# Nanobody designs against Betabaculovirus ORF5

Target, ORF5 from Betabaculovirus: MDIIFDYEEQVEWNKLQDLHIYIKNNLDIDDVIKNLIDTIIKGLTEMINKENKKEILKNIGQLLQNTKDSYEREQQKNL

Starting nanobody, numbered sequentially along its chain: QVQLQESGGGLVQAGGSLRLSCAASGNTSSIKYYGWYRQAPGKEREFVAAIILGRFTVYADSVKGRFTISRDNAKNTVYLQMNSLKPEDTAVYYCASDFIGYWGQGTQVTVSS

In silico complex, binder last:
Amino acid sequence: MDIIFDYEEQVEWNKLQDLHIYIKNNLDIDDVIKNLIDTIIKGLTEMINKENKKEILKNIGQLLQNTKDSYEREQQKNL
Amino acid sequence: QVQLQESGGGLVQAGGSLRLSCAASGNTSSIKYYGWYRQAPGKEREFVAAIILGRFTVYADSVKGRFTISRDNAKNTVYLQMNSLKPEDTAVYYCASDFIGYWGQGTQVTVSS
């Protein structure tokens, strides 16, 4: 799988990887869910090709951002 | 805010089939992930299946080849087709969005031998 990212795509990839690491290390969420996220991210290169790279990177990044945002909202409710 | 409503659970003989539905309402346009989870009495919740971006699917090893997740965008509904059901599939099945975003109330599936 020879997927090459341009500069903007590499930036989106790095942001996505940083967000994944942040969620893994900082969110106190169910291990089942953490393991699922890890599986999806590790398989990410199998989802992408040269035609869908930017779409996939952006949408998976948004999925991870939504996860972080949901967690932080629940923490503000003093769960 | 998003509401998820599961349906389609029930009692079925081993080897039978059921189709679960998860209807989503509210601000659903930003949801990138729908998942099914299940929890049997006295056991930890476990992952069953997920559909990502409406097209990429992931399955737990215990259900691969028997269960199929799909989405009908027109109805904002996610389905779990469960075939070749076994007693160990007995559980309350939950629909969820964006991993830890929103959860439904659950629907009971009971598979008798």
């Amino acid at each position: 799988m020879d997927i090459i990212f341009d500069y903007e795509e590499q930036v989106e990839w790095n942001k996505l990887q940083d967000l994944h690491i942040y969620i893994k290390n900082n969110l106190d969420i169910d291990d089942v869910i953490k393991n699922l996220i890890d599986t999806i991210i590790k398989g990410l290169t199998e989802m992408i090709n040269k035609e869908n790279k930017k779409e996939i990177l952006k949408n998976i990044g948004q999925l991870l951002q939504n996860t972080k945002d949901s967690y932080e909202r629940e923490q503000q409710k003093n769960l | 805010q998003v509401q998820l409503q599961e349906s389609g659970g029930g009692l079925v003989q081993a080897g039978g089939s059921l189709r679960l539905s998860c209807a989503a309402s509210g601000n659903t346009s930003s949801i990138k992930y729908y998942g099914w989870y299940r929890q049997a009495p006295g056991k930890e919740r476990e992952f069953v299946a997920a559909i990502i971006l409406g097209r990429f699917t992931v399955y737990a090893d215990s259900v691969k080849g028997r269960f199929t997740i799909s989405r009908d965008n027109a109805k904002n509904t996610v389905y779990l087709q469960m075939n070749s059901l076994k007693p160990e599939d007995t559980a309350v099945y939950y629909c969820a969005s964006d991993f830890i975003g929103y959860w439904g109330q659950g629907t009971q599936v009971t598979v008798s031998s």

All structures and binding changes described here come from computation, and none was observed in an experiment.

## The loops and their nearby target helices

The first design carried K32N in the binder's CDR1, where lysine hydrogen-bonded to target N59 and packed against Q62 and L63. The swap was predicted to be tolerated, with no real gain, so the starting nanobody remained the current lead. Asparagine only grazed target N59, and binder D98 lost its contacts with target L63 and N66. These interactions were apparently dispensable.

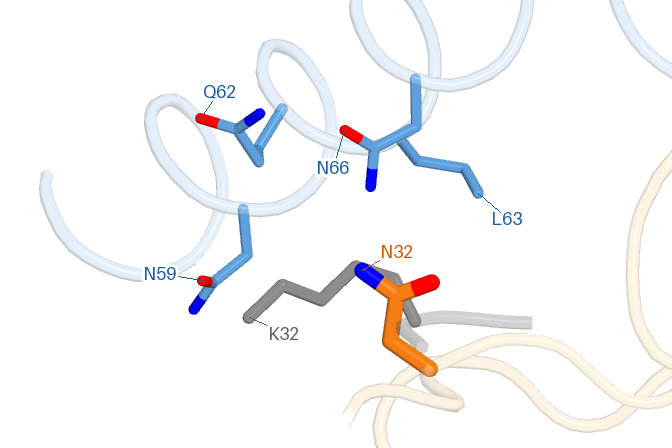
K32N near target N59, Q62, L63 and N66, with the old side chain gray, the new one orange and target residues blue. Here and below, any dashes link polar atoms that lie close in one sampled model; some don't hold up in repeat predictions, and the text doesn't count them.

D98L replaced a CDR3 aspartate that lay against target L63 and hydrogen-bonded to N66. It was predicted to be severely damaging, and no reliable pose emerged. Since those contacts had just proved expendable, they hardly explained the result; aspartate may instead have helped shape the loop.

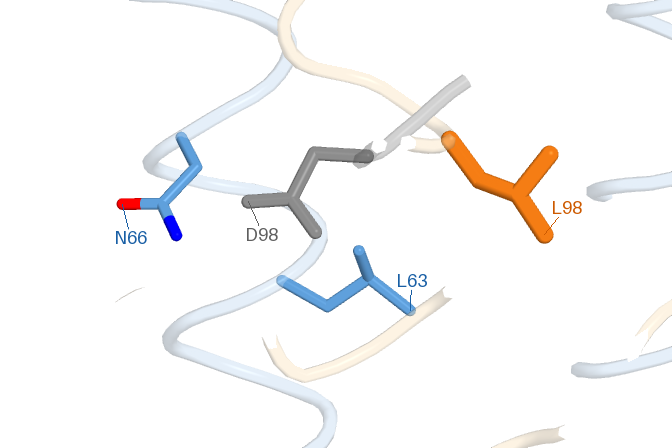
D98L laid onto the earlier design's pose, beside target L63 and N66.

In CDR2, V58G removed a side chain that only brushed target L36 and I40. The prediction was again severely damaging, with no dependable placement on the target. Glycine is flexible and offers no side chain to pack, so it may have loosened this part of the binder.

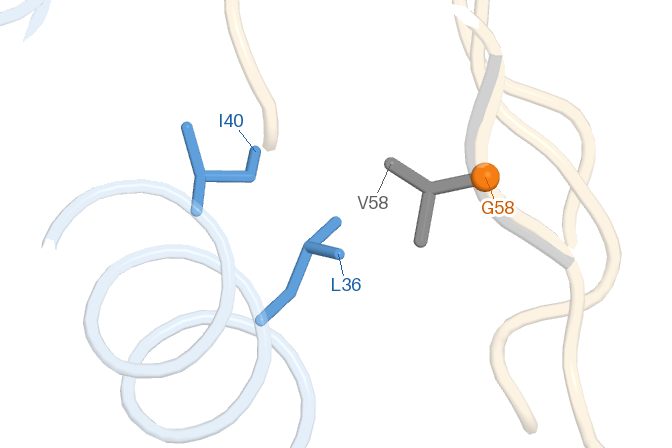
V58G laid onto the earlier design's pose, beside target L36 and I40.

Next came L53A+G101P. The CDR2 leucine rested on target N59 and I60, while the CDR3 glycine skimmed S70. The pair was predicted to be damaging and left the pose uncertain. Lost packing or a backbone constrained by proline could each have contributed.

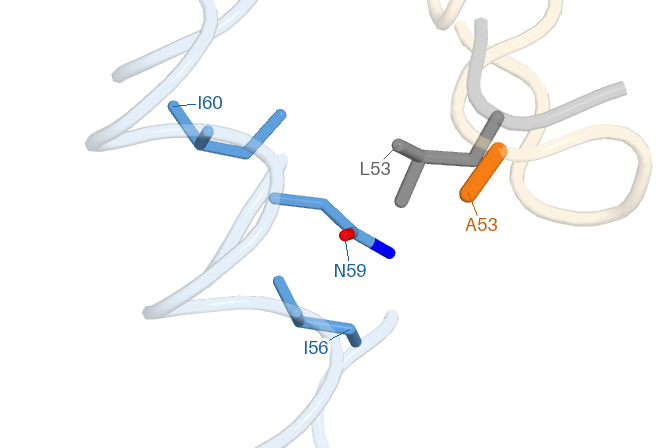
L53A with target I56, N59 and I60.

V58W+F99S changed the lightly engaged valine together with a CDR3 phenylalanine nestled among target I33, L36, I37, I40, L63 and T67. This design, too, was predicted to be damaging, and its geometry was unresolved. Serine would fill that hydrophobic patch poorly, although bulky tryptophan might also have interfered.

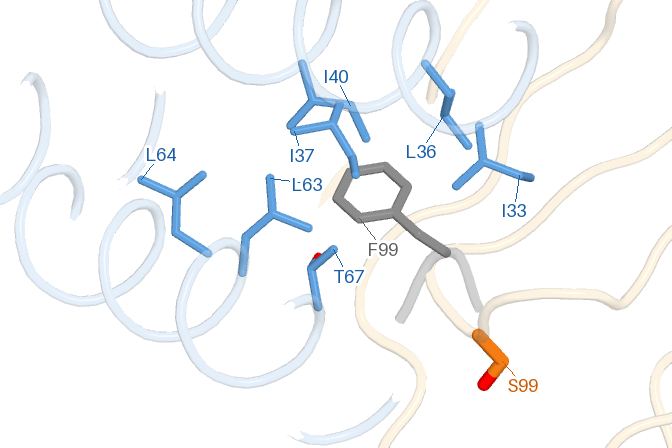
F99S amid target residues including I33, L36, I40 and L63.

Y33P+D98G took away a CDR1 tyrosine lying on target L36 and L63, along with the aspartate beside target L63 and N66. The swaps were predicted to be damaging, with no trustworthy complex. Both alter backbone flexibility, and proline also sacrifices a ring's broad surface, so neither could be singled out.

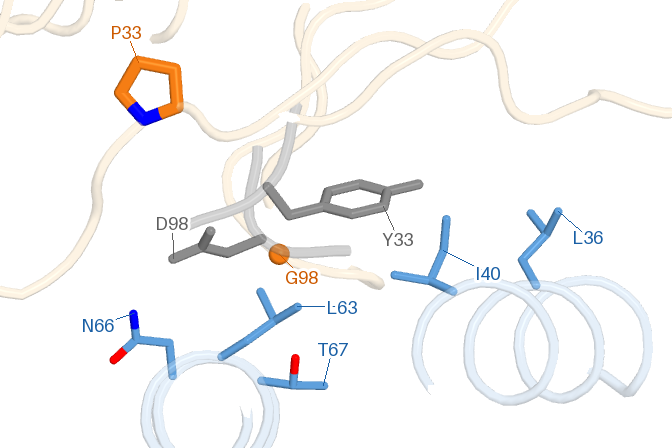
Y33P+D98G with target L36, I40, L63, N66 and T67.

I31T+R55V involved a CDR1 isoleucine with no lasting target contact and a CDR2 arginine that just reached target N52 and E55. The combination was predicted to be tolerated, without displacing the current lead. Neither new residue engaged the target steadily, suggesting that both positions were peripheral. Binder I100 gained target S70, while binder K32 and D98 slipped off target L63 and D98 lost its hydrogen bond.

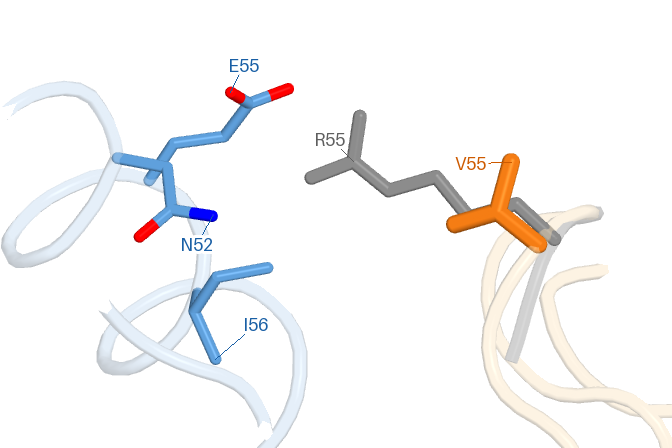
R55V near target N52, E55 and I56.

L53W+F99L enlarged the residue on target N59 and I60 and shrank the one in the hydrophobic patch around target I33, I40 and L63. A damaging effect was predicted, and the binder found no convincing pose. Both replacements were hydrophobic, so shape may have mattered more than greasiness alone.

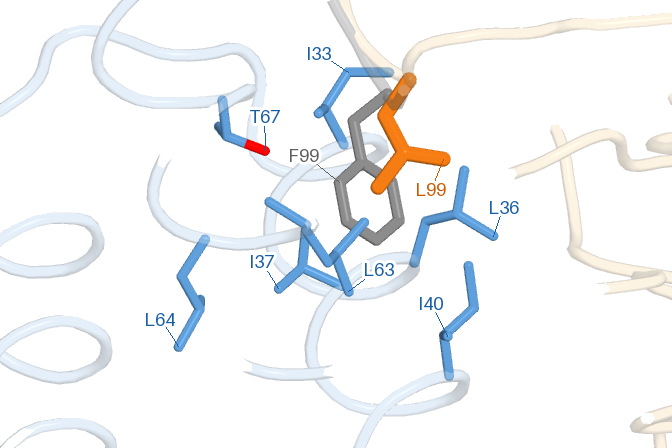
F99L amid target residues including I33, L36, I40 and L63.

F56M exchanged a CDR2 ring that sat on target M47 and I56 for a flexible chain. It was predicted to be tolerated but no better, and was not kept. Methionine packed against target I40, G43 and M47, while binder L53 picked up target I56 and binder V58 settled on target L36 and T39. This repacking may have offset the contacts that binder K32 and D98 gave up.

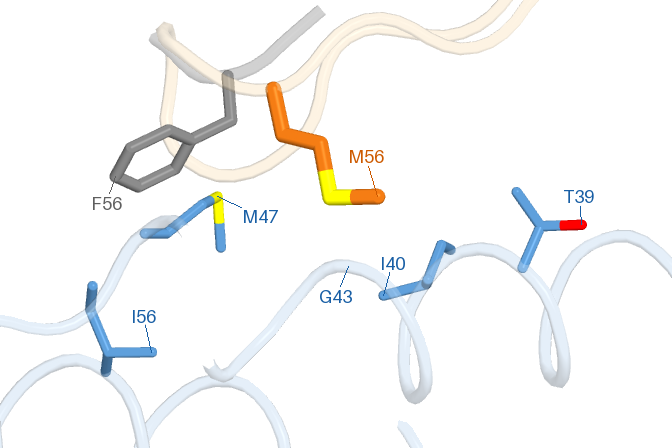
F56M with target T39, I40, G43, M47 and I56.

## CDR3 and CDR1 around the hydrophobic patch

I100R+G101N altered neighboring CDR3 residues: isoleucine packed on target I29, I33, T67 and Y71, and glycine lay at the fringe of S70. The pair was predicted to be severely damaging, yielding no credible pose. Arginine may have brought charge into a largely nonpolar site, or the loop may have needed glycine's freedom.

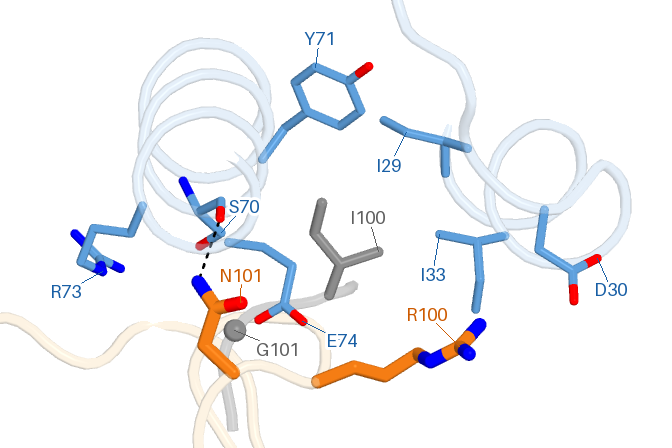
I100R+G101N with target residues including I29, I33, S70 and Y71.

I100M changed only that isoleucine, with its contacts to target I29, I33, T67 and Y71. Even this mild substitution was predicted to be damaging, and the binder's placement was unclear. The site may prefer a firmer shape than flexible methionine provides.

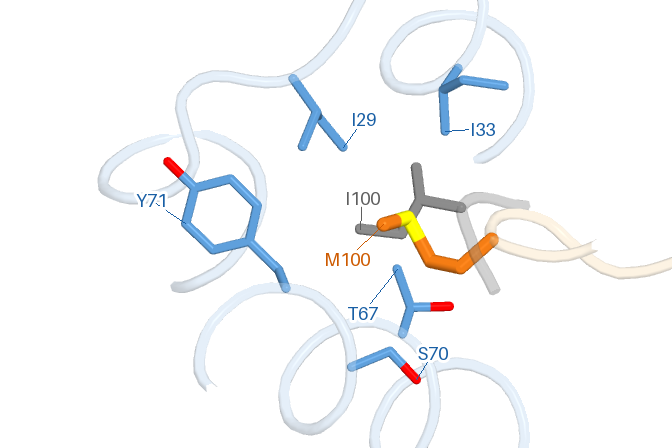
I100M with target I29, I33, T67, S70 and Y71.

Y33F removed the hydroxyl from the CDR1 ring on target L36 and L63. The swap was predicted to be advantageous, and this design became the current lead. Phenylalanine kept both contacts and added target I40, while binder I100 reached target S70. In this setting, the less polar ring probably settled more easily on the nonpolar surface.

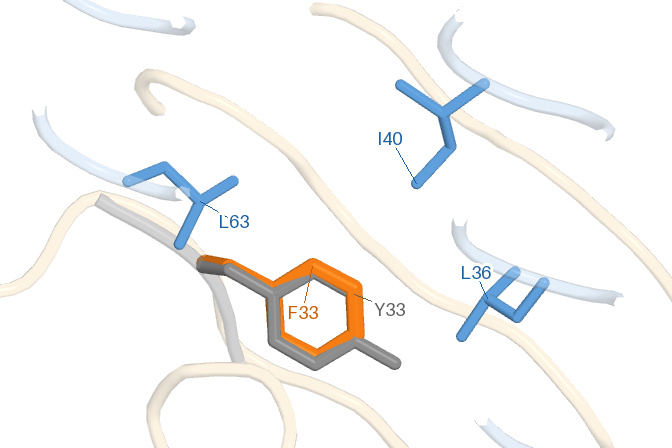
Y33F with target L36, I40 and L63.

F99I+I100Y moved the aromatic ring one step along CDR3. F99 had covered target I33, L36, I37, I40, L63 and T67, and binder I100 had touched target I29, I33, T67, S70 and Y71. Predicted to be advantageous, the pair was carried forward.

The new I99 held a smaller footprint on target I33, I37 and L63. Binder Y100 packed against target I29, T67, S70, Y71 and E74, also hydrogen-bonding to E74. Framework Y37 gained target I33, though binder F33 left target I40. Tyrosine's longer reach may have complemented the compact isoleucine, but neither swap was tested alone.

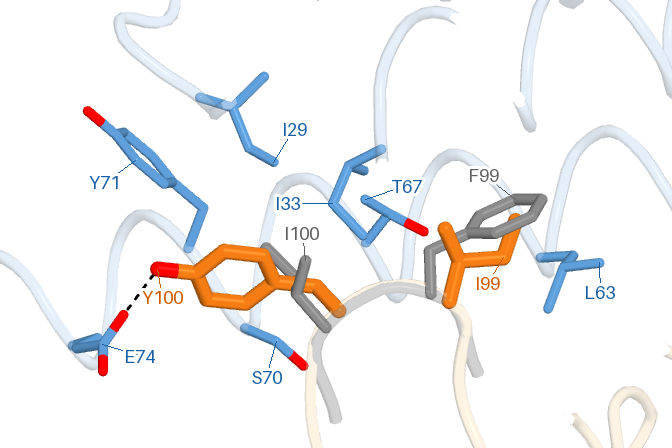
F99I+I100Y with target I29, I33, L63, T67, S70, Y71 and E74.

## CDR2 and CDR1 around target N59 and I40

L53A was then tried by itself, shortening a leucine that now packed only on target N59. It was predicted to be damaging. Alanine scarcely reached N59, and binder K32 lost its hold on target N59 and Q62. New contacts from binder F33, Y37 and F47 to target I40, L36 and T39, respectively, apparently did not compensate in this background.

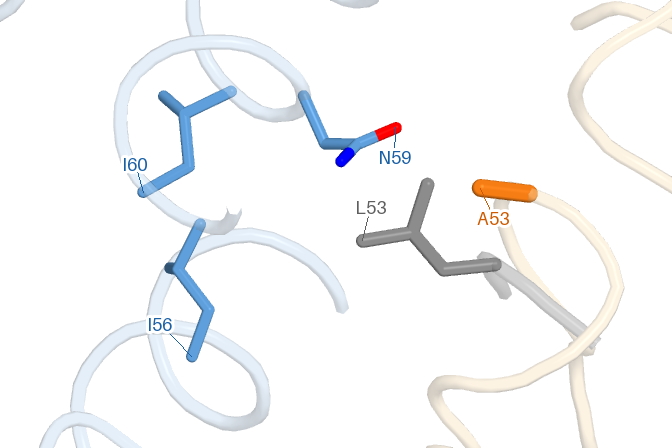
L53A with target I56, N59 and I60.

K32L+F33Y replaced the lysine that hydrogen-bonded to target N59 and leaned on Q62, and restored the hydroxyl to the ring on target L36 and L63. Together they were predicted to be advantageous, giving a new current lead.

Binder L32 packed on target Q62 and L63, and binder Y33 kept the ring's contacts. Binder I99 gained target I40, while binder Y100 lost its hydrogen bond to target E74. Leucine plausibly suited the nonpolar L63, but the swaps were not separated here. The hydroxyl at binder position 33 was evidently no fixed liability.

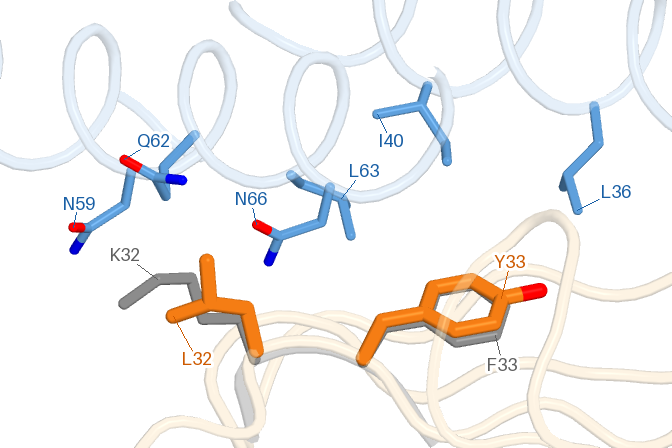
K32L+F33Y with target L36, I40, N59, Q62, L63 and N66.

T57K changed a CDR2 threonine that had no steady contact with the target. The swap was predicted to be tolerated and essentially neutral, leaving the current lead in place. Lysine also stayed clear, probably facing solvent, although neighboring binder F56 gained target L44.

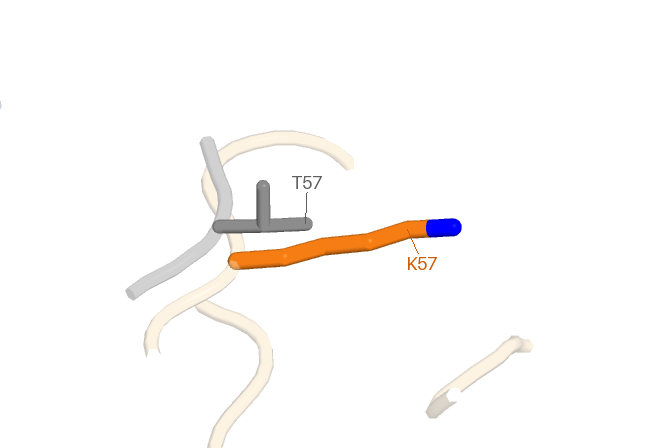
T57K, with no target residue close enough to be drawn.

I52K+G101K put lysines in place of a CDR2 isoleucine packed on target I40 and the glycine near target S70. The result was predicted to be severely damaging, with no reliable binding geometry. Burying charge beside target I40 would be costly, but losing the glycine was another possible cause.

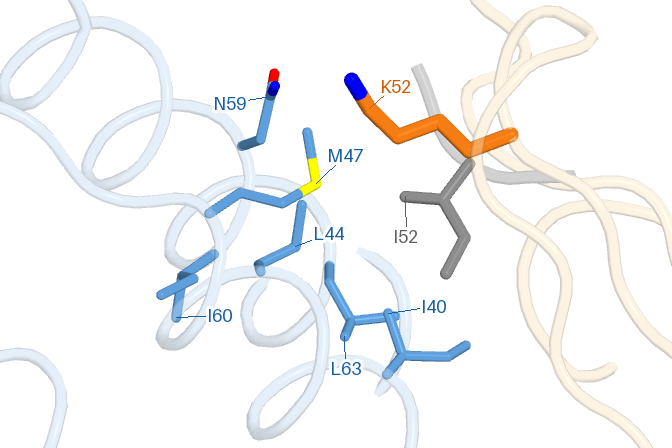
I52K with target I40, L44, M47, N59, I60 and L63.

L53A+V58I trimmed the leucine on target N59 and enlarged the valine that grazed target L36 and T39. This design was predicted to be advantageous and became the current lead.

Binder A53 only skimmed target E55 and N59, but binder I58 packed against target I40, G43 and L44. Binder I52 shifted from target I40 to N59 and L63, and framework F47 gained target I40. Binder R45 lost its salt bridge with target D30, and binder I99 left target I37. Because L53A alone had been damaging in an earlier lead, better filling by I58 was a plausible explanation, though V58I was never isolated.

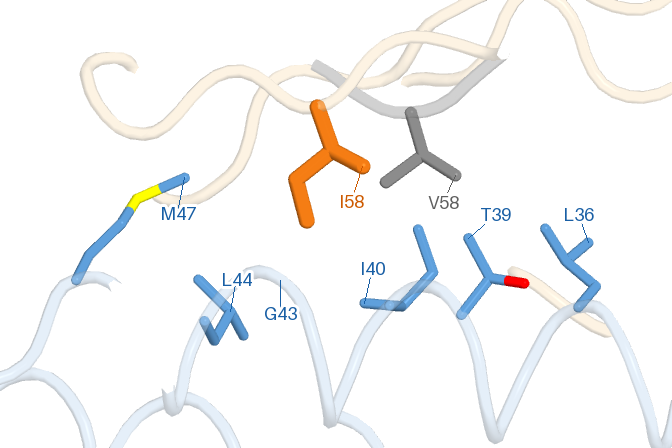
V58I with target L36, T39, I40, G43, L44 and M47.

## The whole interface

That last design was the best overall. It differed from the start by K32L+L53A+V58I+F99I+I100Y and was predicted to be strongly advantageous by comparison, with a confidently modelled interface.

Final nanobody: QVQLQESGGGLVQAGGSLRLSCAASGNTSSILYYGWYRQAPGKEREFVAAIIAGRFTIYADSVKGRFTISRDNAKNTVYLQMNSLKPEDTAVYYCASDIYGYWGQGTQVTVSS

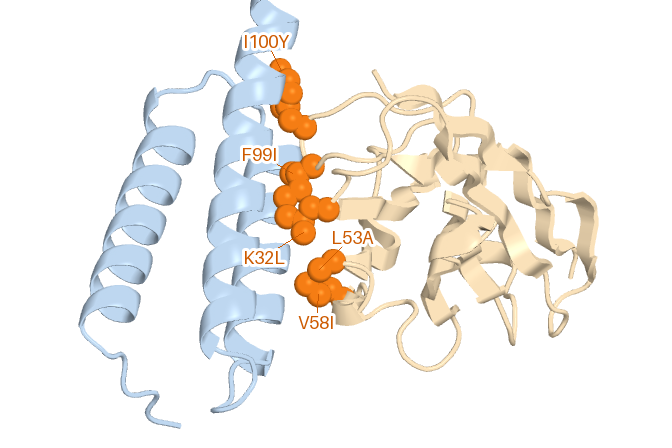
The final complex, with the target pale blue, the binder pale orange and side chains that differ from the start as orange spheres.

The predictions favored well-fitted hydrophobic side chains across the target's helical surface at L36, I40, L44 and L63. On the binder, that meant leucine at 32, an aromatic ring at 33, and isoleucines at 52, 58 and 99, supported by framework Y37 and F47. Binder position 56 accepted phenylalanine or methionine beside target M47. With I99 as its neighbor, binder Y100 extended the interface across target I29, S70, Y71 and E74.

Polar contacts appeared more negotiable. In the final model, binder R55 formed a salt bridge with target E55 and binder D98 hydrogen-bonded to target S70, but other such links had been lost from improving designs. Binder positions 31, 55 and 57 accepted the changes tried.

The predictions argued for keeping binder D98 and avoiding glycine at 58, methionine at 100, and alanine at 53 on its own. More tentatively, since the evidence came from paired swaps, they disfavored replacing binder G101, putting proline at 33, or placing charged or small polar residues at the packing positions 52, 99 and 100.